# An Antibody Fv Against an OB-Fold Protein from Bdellovibrionales

The target is an OB-fold nucleic acid binding domain-containing protein from an unclassified member of the Bdellovibrionales. The binder is an antibody Fv, with heavy chain HC and light chain LC, each numbered sequentially from its first residue.

Target sequence: MKASKLNVVTGILSPISWNTNNEVVEYSVYTDKDEDILLKGKNLDSNFRFFKNQKVKVSGNFLSSSSDLRVFQASRIEKSDDTV

Starting binder sequence: VH: QVQLVQSGAEVKKPGASVKVSCKASGYDFTLYRIHWVRQAPGQGLEWMGTIRADEGKANYAQKFQGRVSMTRDTSTSTVYMELSSLRYEDTAVYYCARRRSPSEIPPGNYSQFFLYYWGQGTLVTVSS VL: QSVLTQPASVSGSPGQSITISCTGTSSDVRLLNFISWYQQHPGKAPKLMIYEVSKRPSGVSSRFSGSKSGNTASLTISGLQAEDEADYYCFSAVFSDKLVFGGGTKLTVL

Computed backbone of the complex, before any changes:
Amino acid sequence: MKASKLNVVTGILSPISWNTNNEVVEYSVYTDKDEDILLKGKNLDSNFRFFKNQKVKVSGNFLSSSSDLRVFQASRIEKSDDTV
Amino acid sequence: QVQLVQSGAEVKKPGASVKVSCKASGYDFTLYRIHWVRQAPGQGLEWMGTIRADEGKANYAQKFQGRVSMTRDTSTSTVYMELSSLRYEDTAVYYCARRRSPSEIPPGNYSQFFLYYWGQGTLVTVSS
Amino acid sequence: QSVLTQPASVSGSPGQSITISCTGTSSDVRLLNFISWYQQHPGKAPKLMIYEVSKRPSGVSSRFSGSKSGNTASLTISGLQAEDEADYYCFSAVFSDKLVFGGGTKLTVL
């Protein structure tokens, strides 16, 4: 079997949009390379809310996108205190 | 102290090109994008595009696609904006600017994107 | 056409309060969660006065305040002073790949 490989993105977990009930519906990670990466991860909504505004390490895979904005399908999220 | 220092004023004829420089200091140049914003006399601010300093990849506003080129030189921590096929309406002050990082804001708060550090501006005059 | 619409000019007398509006289209309602305001004096680079609708950076007078209601963000300047005479721009961006400025408002202090 090939070894499975997940990408890792590290940065500040930031809310970026809200619904009409003022609930966050989209999150991004702002990296140490001045890049905003849009997160997807329906099963991780409570984790996103818990880690909001904290430095996180997100494991997952990049999705194809037609724009310069990269989109990341998150599988796992955890707090990060590591320096780069 | 973060500083962005731009090259001096230029006078160009229609159809020429201009290349404006923006030298960064006081931070790790490769960690941040530089944005370019222009302002024609008596007019509002207009975003032109941005460049990643680490790999030199640029994104341009649609209005300027095909006429603008942004490059950088990591050895001098300098970004360049070149605008070609100049017209009279390209007469403007051209600014470089950088985002303030969430990590530079007081602990526990992360903010929207906004341009915080600005160069002094470079007047480009297009005249016959 | 600007996505963020501002009045071309406003005026007030010293000591008064004035408000500058910034209205988005219906498709841009969510951009109003990320409104910043810049002050620009002639010949100078813009200076950030308000971010995240209502927050002030360090060193900005409490005479400057921001708010949002519906599809309109507002910058309010109380205790108007001569040095407040400048151009004011609202600004928004969700991501670093598309930045939007309002058309600008000239404030005259009479």

Structures and binding outcomes here are all computed predictions of interface quality, and no experiment stands behind them.

## The site

The target surface has two characters. One part is acidic, with Asp32, Asp34, Glu35 and Asp36 on or near the strand that carries Tyr30. The other is more hydrophobic, with Ile12, Ile16, Trp18 and Leu69. In the starting model, HC Arg52 and HC Arg99 form salt bridges with target Glu35 and Asp36, while HC Tyr110 packs against target Ile12 and Asn53. On the light chain, Asn33 and Phe34 lie against target Trp18, and Phe95 meets target Ile16, Asp36 and Leu69.

Each mutant below is built on the current lead, which changes only when a mutant is predicted to be better.

## HC: asparagine in place of Leu31, alanine in place of Tyr32

Together, these CDR-H1 replacements are predicted to improve binding to the target by a large margin, and the mutant becomes the current lead. Leu31 only grazes target Asp32, Lys33 and Asp34, whereas Asn31 hydrogen-bonds to Lys33. Tyr32 packs against target Asp34, and Ala32 gives up most of that contact. The backbone of HC Arg100 also gains a hydrogen bond to target Tyr30. A polar side chain probably suits this charged stretch better than leucine, but the two effects are not separated.

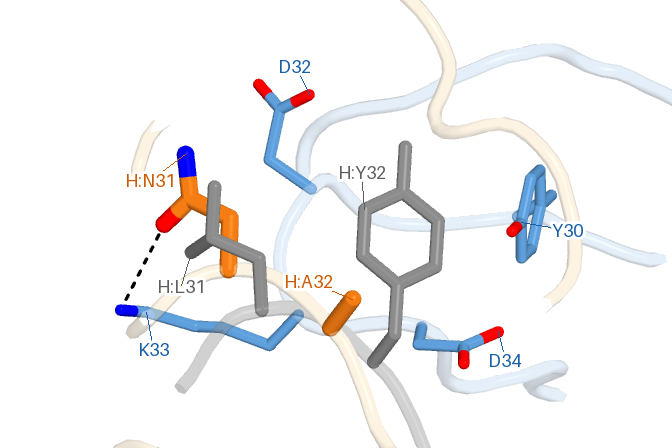
HC asparagine in place of Leu31 and alanine in place of Tyr32, near target Tyr30, Asp32, Lys33 and Asp34, with old side chains gray, new ones orange and target residues blue. Only one of the repeated predictions is pictured each time, with dashes for its possible hydrogen bonds; the discussion ignores those that don't recur across predictions.

## LC: histidine in place of Asn33, glutamine in place of Phe34

Following these two CDR-L1 replacements, the modelled binder–target complex shows improved binding, and the mutant is the new current lead. Asn33 packs on target Trp18; His33 does so too and also reaches target Asn22. Phe34 covers target Ile16 and Trp18, while Gln34 keeps only Trp18. The aromatic ring of histidine may be the better partner for tryptophan, though the pair leaves each share of the gain unknown.

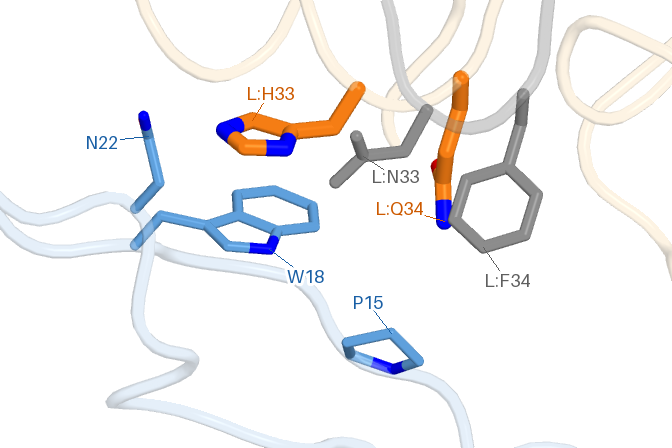
LC histidine in place of Asn33 and glutamine in place of Phe34, with the old binder laid onto the new pose, near target Pro15, Trp18 and Asn22.

## HC: phenylalanine in place of Ile105, histidine in place of Gln112

The affinity of this CDR-H3 double mutant is estimated to be lower than that of the current lead, which stays in place. Ile105 has only a glancing contact with target Ile12, and Phe105 has no lasting one. Gln112 hydrogen-bonds to target Ser14 and packs on target Tyr30; His112 retains only the packing. HC Ser103 also loses its hydrogen bond to target Asp32. The lost polar contacts may explain the drop, but the blame cannot be divided between the replacements.

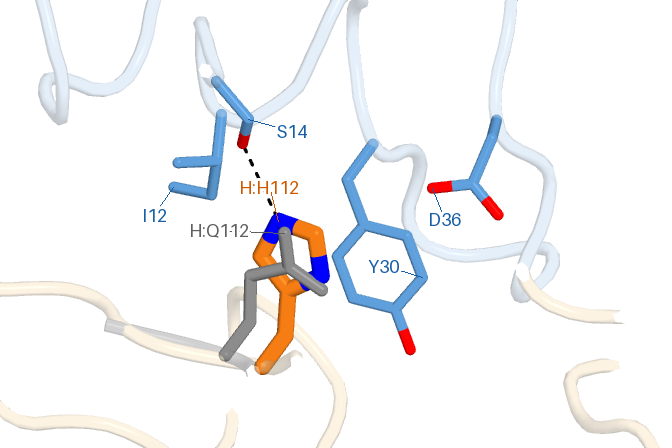
HC histidine in place of Gln112, near target Ile12, Ser14, Tyr30 and Asp36.

## HC: leucine in place of Gln112

This single replacement is predicted to impair binding to the target severely, so the current lead is kept. Gln112 hydrogen-bonds to target Ser14 while packing on Tyr30. Leu112 still packs on Tyr30 and adds Ile12, but its side chain cannot hydrogen-bond. The extra hydrophobic contact apparently does not repay that loss.

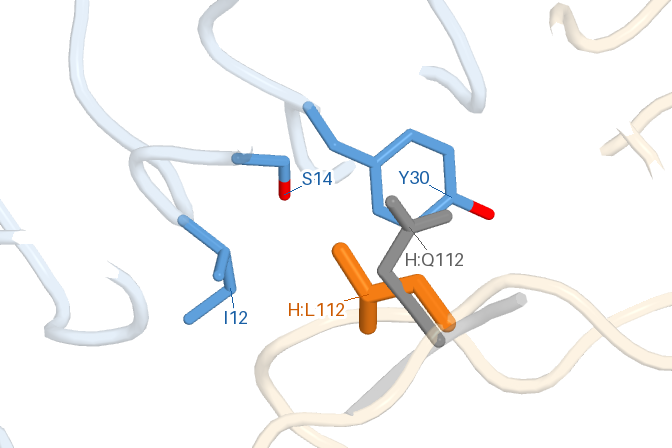
HC leucine in place of Gln112, near target Ile12, Ser14 and Tyr30.

## LC: tyrosine in place of Phe95

Following this CDR-L3 replacement, the complex shows essentially unchanged predicted binding, and the current lead is retained. Phe95 packs on target Ile16 and Leu69, and Tyr95 does the same. The two side chains differ by one hydroxyl, which seems to matter little here: the aromatic ring is preserved.

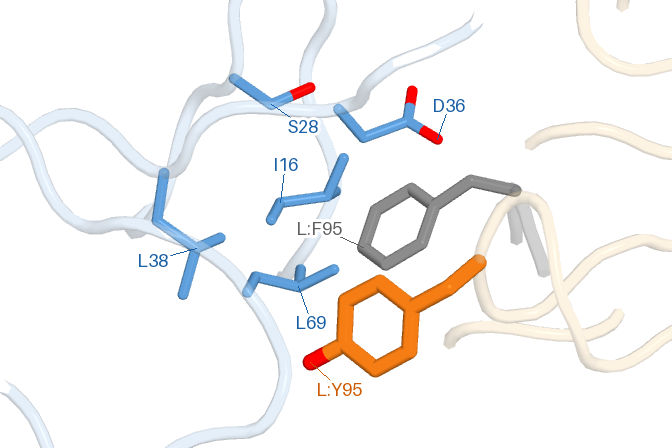
LC tyrosine in place of Phe95, near target Ile16, Ser28, Asp36, Leu38 and Leu69.

## HC: tyrosine in place of Arg100

The affinity of this CDR-H3 mutant is estimated to be far lower than that of the current lead, which remains unchanged. The backbone at position 100 hydrogen-bonds to target Tyr30 before and after the replacement. The losses lie elsewhere: HC Ser103 drops its hydrogen bond to target Asp32, and HC Phe113 no longer packs on target Ser14. The effect may be indirect, since contacts at position 100 itself do not explain it.

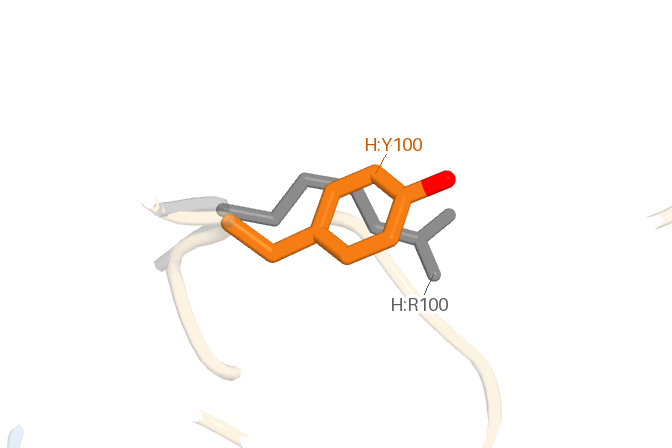
HC tyrosine in place of Arg100, with no target residue close enough to be drawn.

## HC: tyrosine in place of Arg99; LC: alanine in place of Val94

This pair of replacements is predicted to impair binding to the target severely, and the current lead stands. Arg99, in CDR-H3, packs on target Tyr30 and forms salt bridges with target Asp34 and Asp36. Tyr99 has just a slight contact with Tyr30. LC position 94, in CDR-L3, touches target Ile16 only lightly in either form. HC Phe113 gains packing on Tyr30, while the backbone of HC Arg100 loses its hydrogen bond there. Losing a positive charge between two aspartates is the likelier cause, although the pair does not prove it.

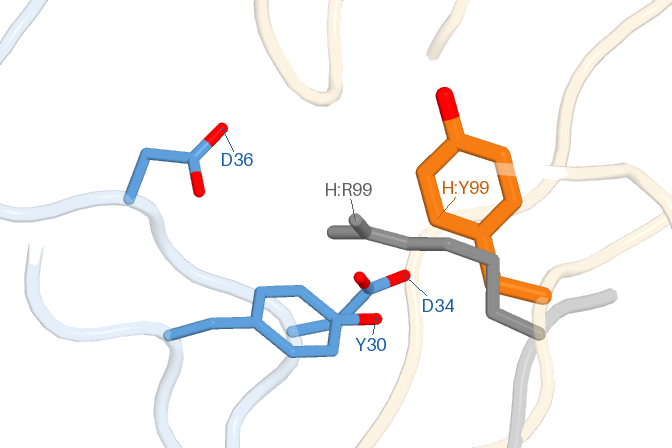
HC tyrosine in place of Arg99, near target Tyr30, Asp34 and Asp36.

## HC: isoleucine in place of Tyr110

Following this CDR-H3 replacement, the complex shows impaired predicted binding, and the current lead is not replaced. Tyr110 spreads over target Ile12, Asn53, Gln54 and Lys55. Ile110 holds on to Ile12 and Asn53 but loses the other two. Its smaller, non-aromatic side chain probably covers too little of this mixed surface.

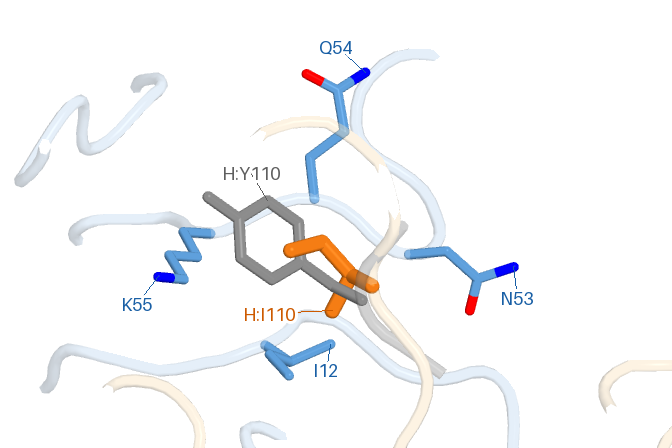
HC isoleucine in place of Tyr110, near target Ile12, Asn53, Gln54 and Lys55.

## HC: glycine in place of Arg99

The affinity of this mutant is estimated to be far lower than that of the current lead, which carries on. Arg99 offers packing on target Tyr30 and salt bridges with target Asp34 and Asp36. With Gly99, the model does not place this part of the interface reliably, so its new contacts cannot be read. Glycine has no side chain to supply the missing charge, which fits the large drop.

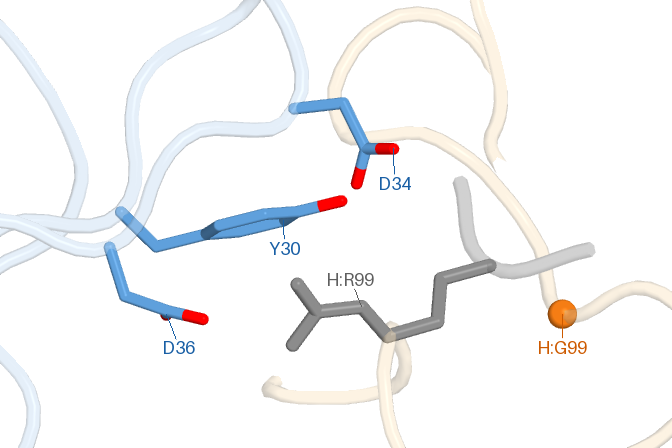
HC glycine in place of Arg99, near target Tyr30, Asp34 and Asp36.

## HC: lysine in place of Arg100; LC: histidine in place of Phe95

Together, these replacements are predicted to impair binding to the target, and the current lead holds. The backbone at HC position 100 keeps its hydrogen bond to target Tyr30. His95 packs on target Leu69 but loses Ile16, which Phe95 also covers. Elsewhere, HC Ser103 loses its hydrogen bond to target Asp32, and HC Tyr110 loses packing on Ile12 and Gln54. Histidine is more polar than phenylalanine and may suit the hydrophobic patch less, but lysine could equally contribute.

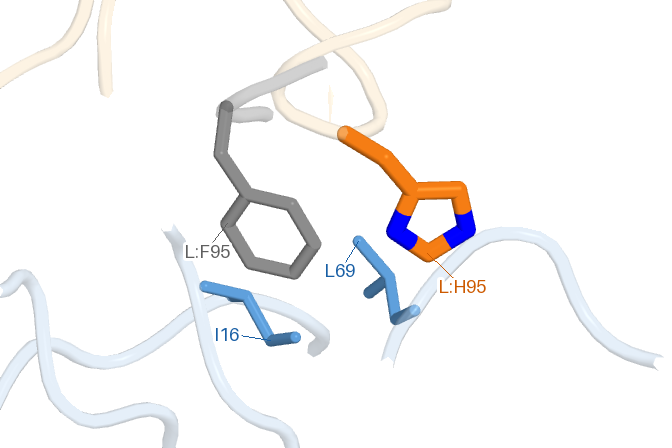
LC histidine in place of Phe95, with the old binder laid onto the new pose, near target Ile16 and Leu69.

## HC: aspartate in place of Asn31, phenylalanine in place of Tyr110

Following these replacements, the complex shows impaired predicted binding, and the current lead is unchanged. Asp31 exchanges a hydrogen bond to target Lys33 for a salt bridge, keeping its packing there and its backbone pairing with target Asp34. Phe110 packs only on Ile12, losing target Asn53, Gln54 and Lys55. HC Asn59 gains contact with target Asp68, and HC Phe113 with Ile16. The missing tyrosine hydroxyl may matter beside those polar residues, though aspartate's part remains open.

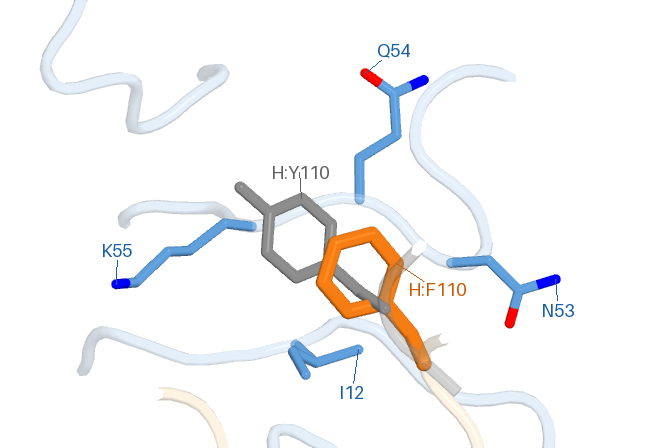
HC phenylalanine in place of Tyr110, near target Ile12, Asn53, Gln54 and Lys55.

## LC: arginine in place of His33

The affinity of this CDR-L1 mutant is estimated to be lower than that of the current lead, which is kept. His33 packs on target Trp18 and Asn22. Arg33 still packs on Trp18 and hydrogen-bonds to Asn22. These contacts look comparable, so they do not explain the drop; the loss of an aromatic ring beside tryptophan is one possibility.

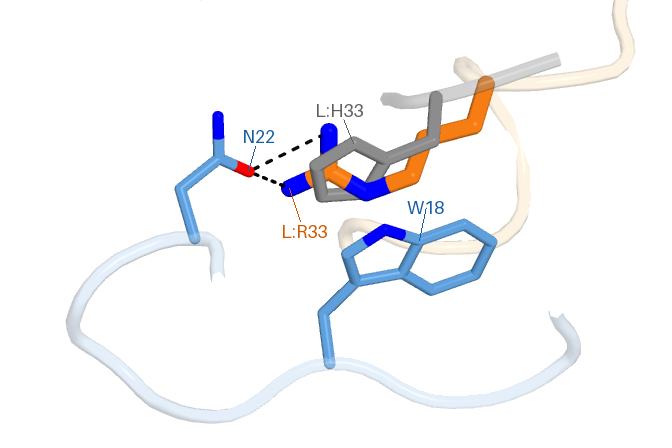
LC arginine in place of His33, near target Trp18 and Asn22.

## LC: isoleucine in place of His33

This replacement is predicted to impair binding to the target, and the current lead stays. Ile33 packs on target Trp18 as His33 does, but its contact with target Asn22 disappears. Isoleucine is neither aromatic nor polar, so it probably serves this tryptophan–asparagine pair less well.

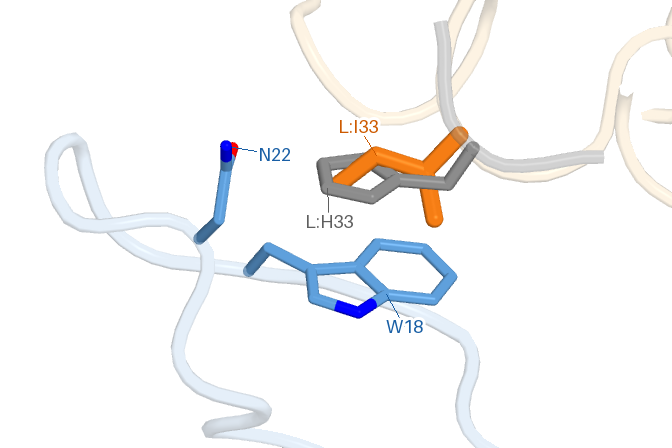
LC isoleucine in place of His33, near target Trp18 and Asn22.

## HC: lysine in place of Gln112; LC: serine in place of Phe95

Following these replacements, the complex shows severely impaired predicted binding, and the current lead remains. Lys112 loses the hydrogen bond to target Ser14 but packs on Ser14, Tyr30 and Asp36, hydrogen-bonds to Ser28 and forms a salt bridge with Asp36. Ser95 loses the packing of Phe95 on target Ile16 and Leu69. Serine is probably too small and polar for that patch, but the share due to lysine is unknown.

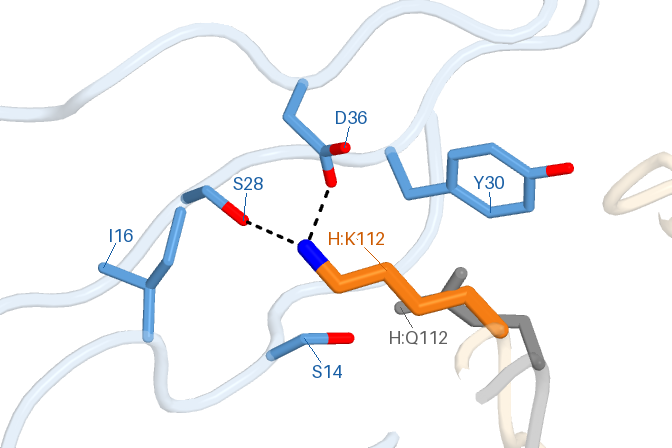
HC lysine in place of Gln112, near target Ser14, Ile16, Ser28, Tyr30 and Asp36.

## LC: proline in place of Ser96

The affinity of this CDR-L3 mutant is estimated to be higher than that of the current lead, so it takes over that role. Ser96 has only slight contact with target Asp36, whereas Pro96 packs on target Leu69. HC Phe113 gains packing on target Ile16, as LC Phe95 gives up its contacts with Ile16 and Leu69. Nonpolar proline is plausibly a better match for leucine than serine is.

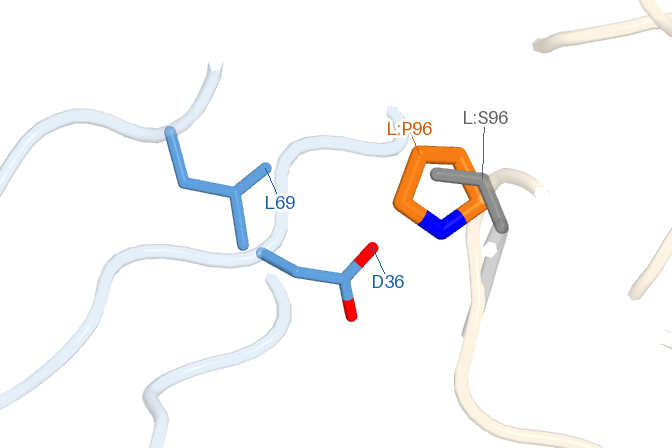
LC proline in place of Ser96, near target Asp36 and Leu69.

## HC: alanine in place of Arg52, methionine in place of Arg99

Together, these replacements are predicted to impair binding to the target severely, and the current lead is retained. The side chain of Arg52, in CDR-H2, hydrogen-bonds to the backbone of target Asp34, while Arg99 packs on Tyr30 and bridges Asp34 and Asp36. The model places neither new residue dependably. Removing two positive charges from an acidic area fits the result, but their separate costs are unresolved.

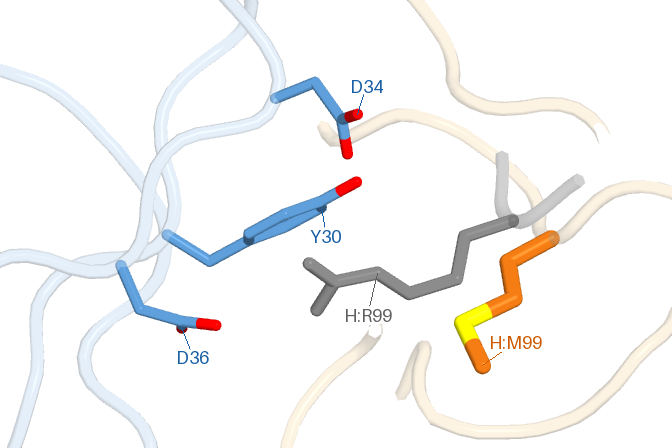
HC methionine in place of Arg99, near target Tyr30, Asp34 and Asp36.

## HC: methionine in place of Arg99

Following this single replacement, the complex shows severely impaired predicted binding, and the current lead stands. Met99 makes no lasting contact with the target, and the binder's pose shifts. HC Asn31, Arg100 and Ser101 lose hydrogen bonds to target Asp34, Tyr30 and Asp32, respectively. HC Arg33 gains a salt bridge with Asp34, Pro102 packs on Gly11, and Phe113 packs on Tyr30. These gains do not compensate, probably because uncharged methionine cannot replace arginine's salt bridges.

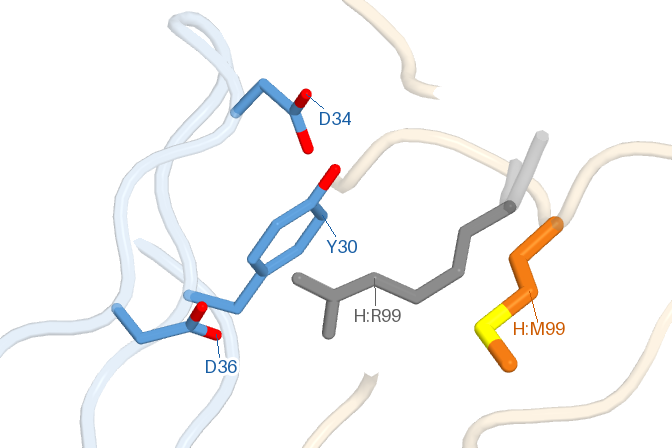
HC methionine in place of Arg99 as a single replacement, near target Tyr30, Asp34 and Asp36.

## HC: isoleucine in place of Arg33

The affinity of this CDR-H1 mutant is estimated to be close to that of the current lead, which is kept. Both Arg33 and Ile33 pack on target Asp34 and hydrogen-bond to it through their backbone. HC Asn31 loses packing on target Lys33, and LC Pro96 loses packing on Leu69. Arginine's charge seems dispensable here, perhaps because the backbone contact survives without it.

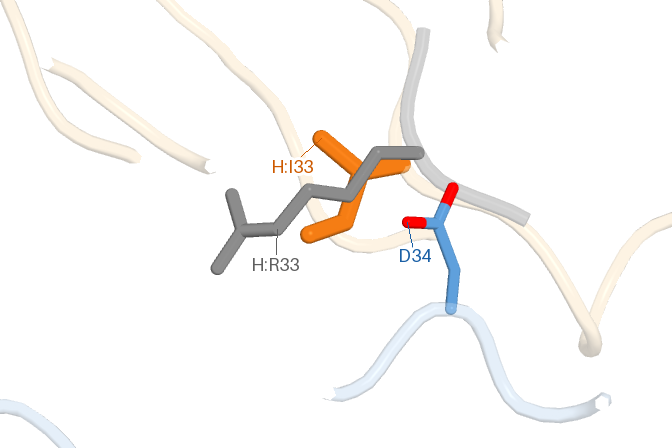
HC isoleucine in place of Arg33, near target Asp34.

## The final design

The best design carries Asn31 and Ala32 in HC, and His33, Gln34 and Pro96 in LC. It is predicted to bind far better than the starting design.

Final binder sequence: VH: QVQLVQSGAEVKKPGASVKVSCKASGYDFTNARIHWVRQAPGQGLEWMGTIRADEGKANYAQKFQGRVSMTRDTSTSTVYMELSSLRYEDTAVYYCARRRSPSEIPPGNYSQFFLYYWGQGTLVTVSS VL: QSVLTQPASVSGSPGQSITISCTGTSSDVRLLHQISWYQQHPGKAPKLMIYEVSKRPSGVSSRFSGSKSGNTASLTISGLQAEDEADYYCFSAVFPDKLVFGGGTKLTVL

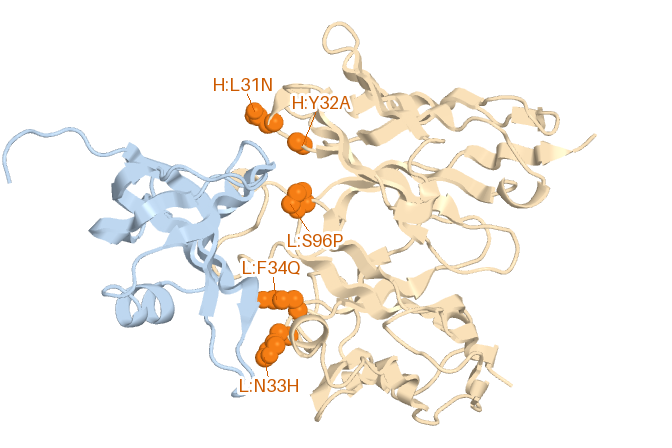
The whole final complex, with the target pale blue, the binder pale orange and the side chains that differ from the start shown as orange spheres.

## What this target wants from a binder

The predictions most clearly favor arginine at HC position 99, facing target Tyr30, Asp34 and Asp36. Glycine and methionine each cost a great deal alone, and tyrosine does so in a pair. At HC 112, they favor glutamine, which combines a hydrogen bond to target Ser14 with packing on Tyr30. Leucine fails clearly there, while histidine and lysine are tested only alongside other changes.

HC 110 favors a broad, aromatic side chain with a hydroxyl: isoleucine is worse, and phenylalanine is worse in a pair. At LC 33, histidine is preferred to arginine or isoleucine against target Trp18 and Asn22. Proline at LC 96 suits the neighborhood of target Leu69. At LC 95, phenylalanine and tyrosine are interchangeable in the one direct comparison; histidine and serine look poorer, but only in pairs.

Some positions call for caution. Asparagine at HC 31 arrives in a favorable pair, so its own value is unproven. HC 100 is sensitive to tyrosine for reasons its direct contacts do not show, and HC 33 tolerates isoleucine. Overall, the predictions favor keeping positive charge at HC 99, polar reach at HC 112 and aromatic cover at HC 110, and avoiding swaps that add hydrophobic contact at the expense of these.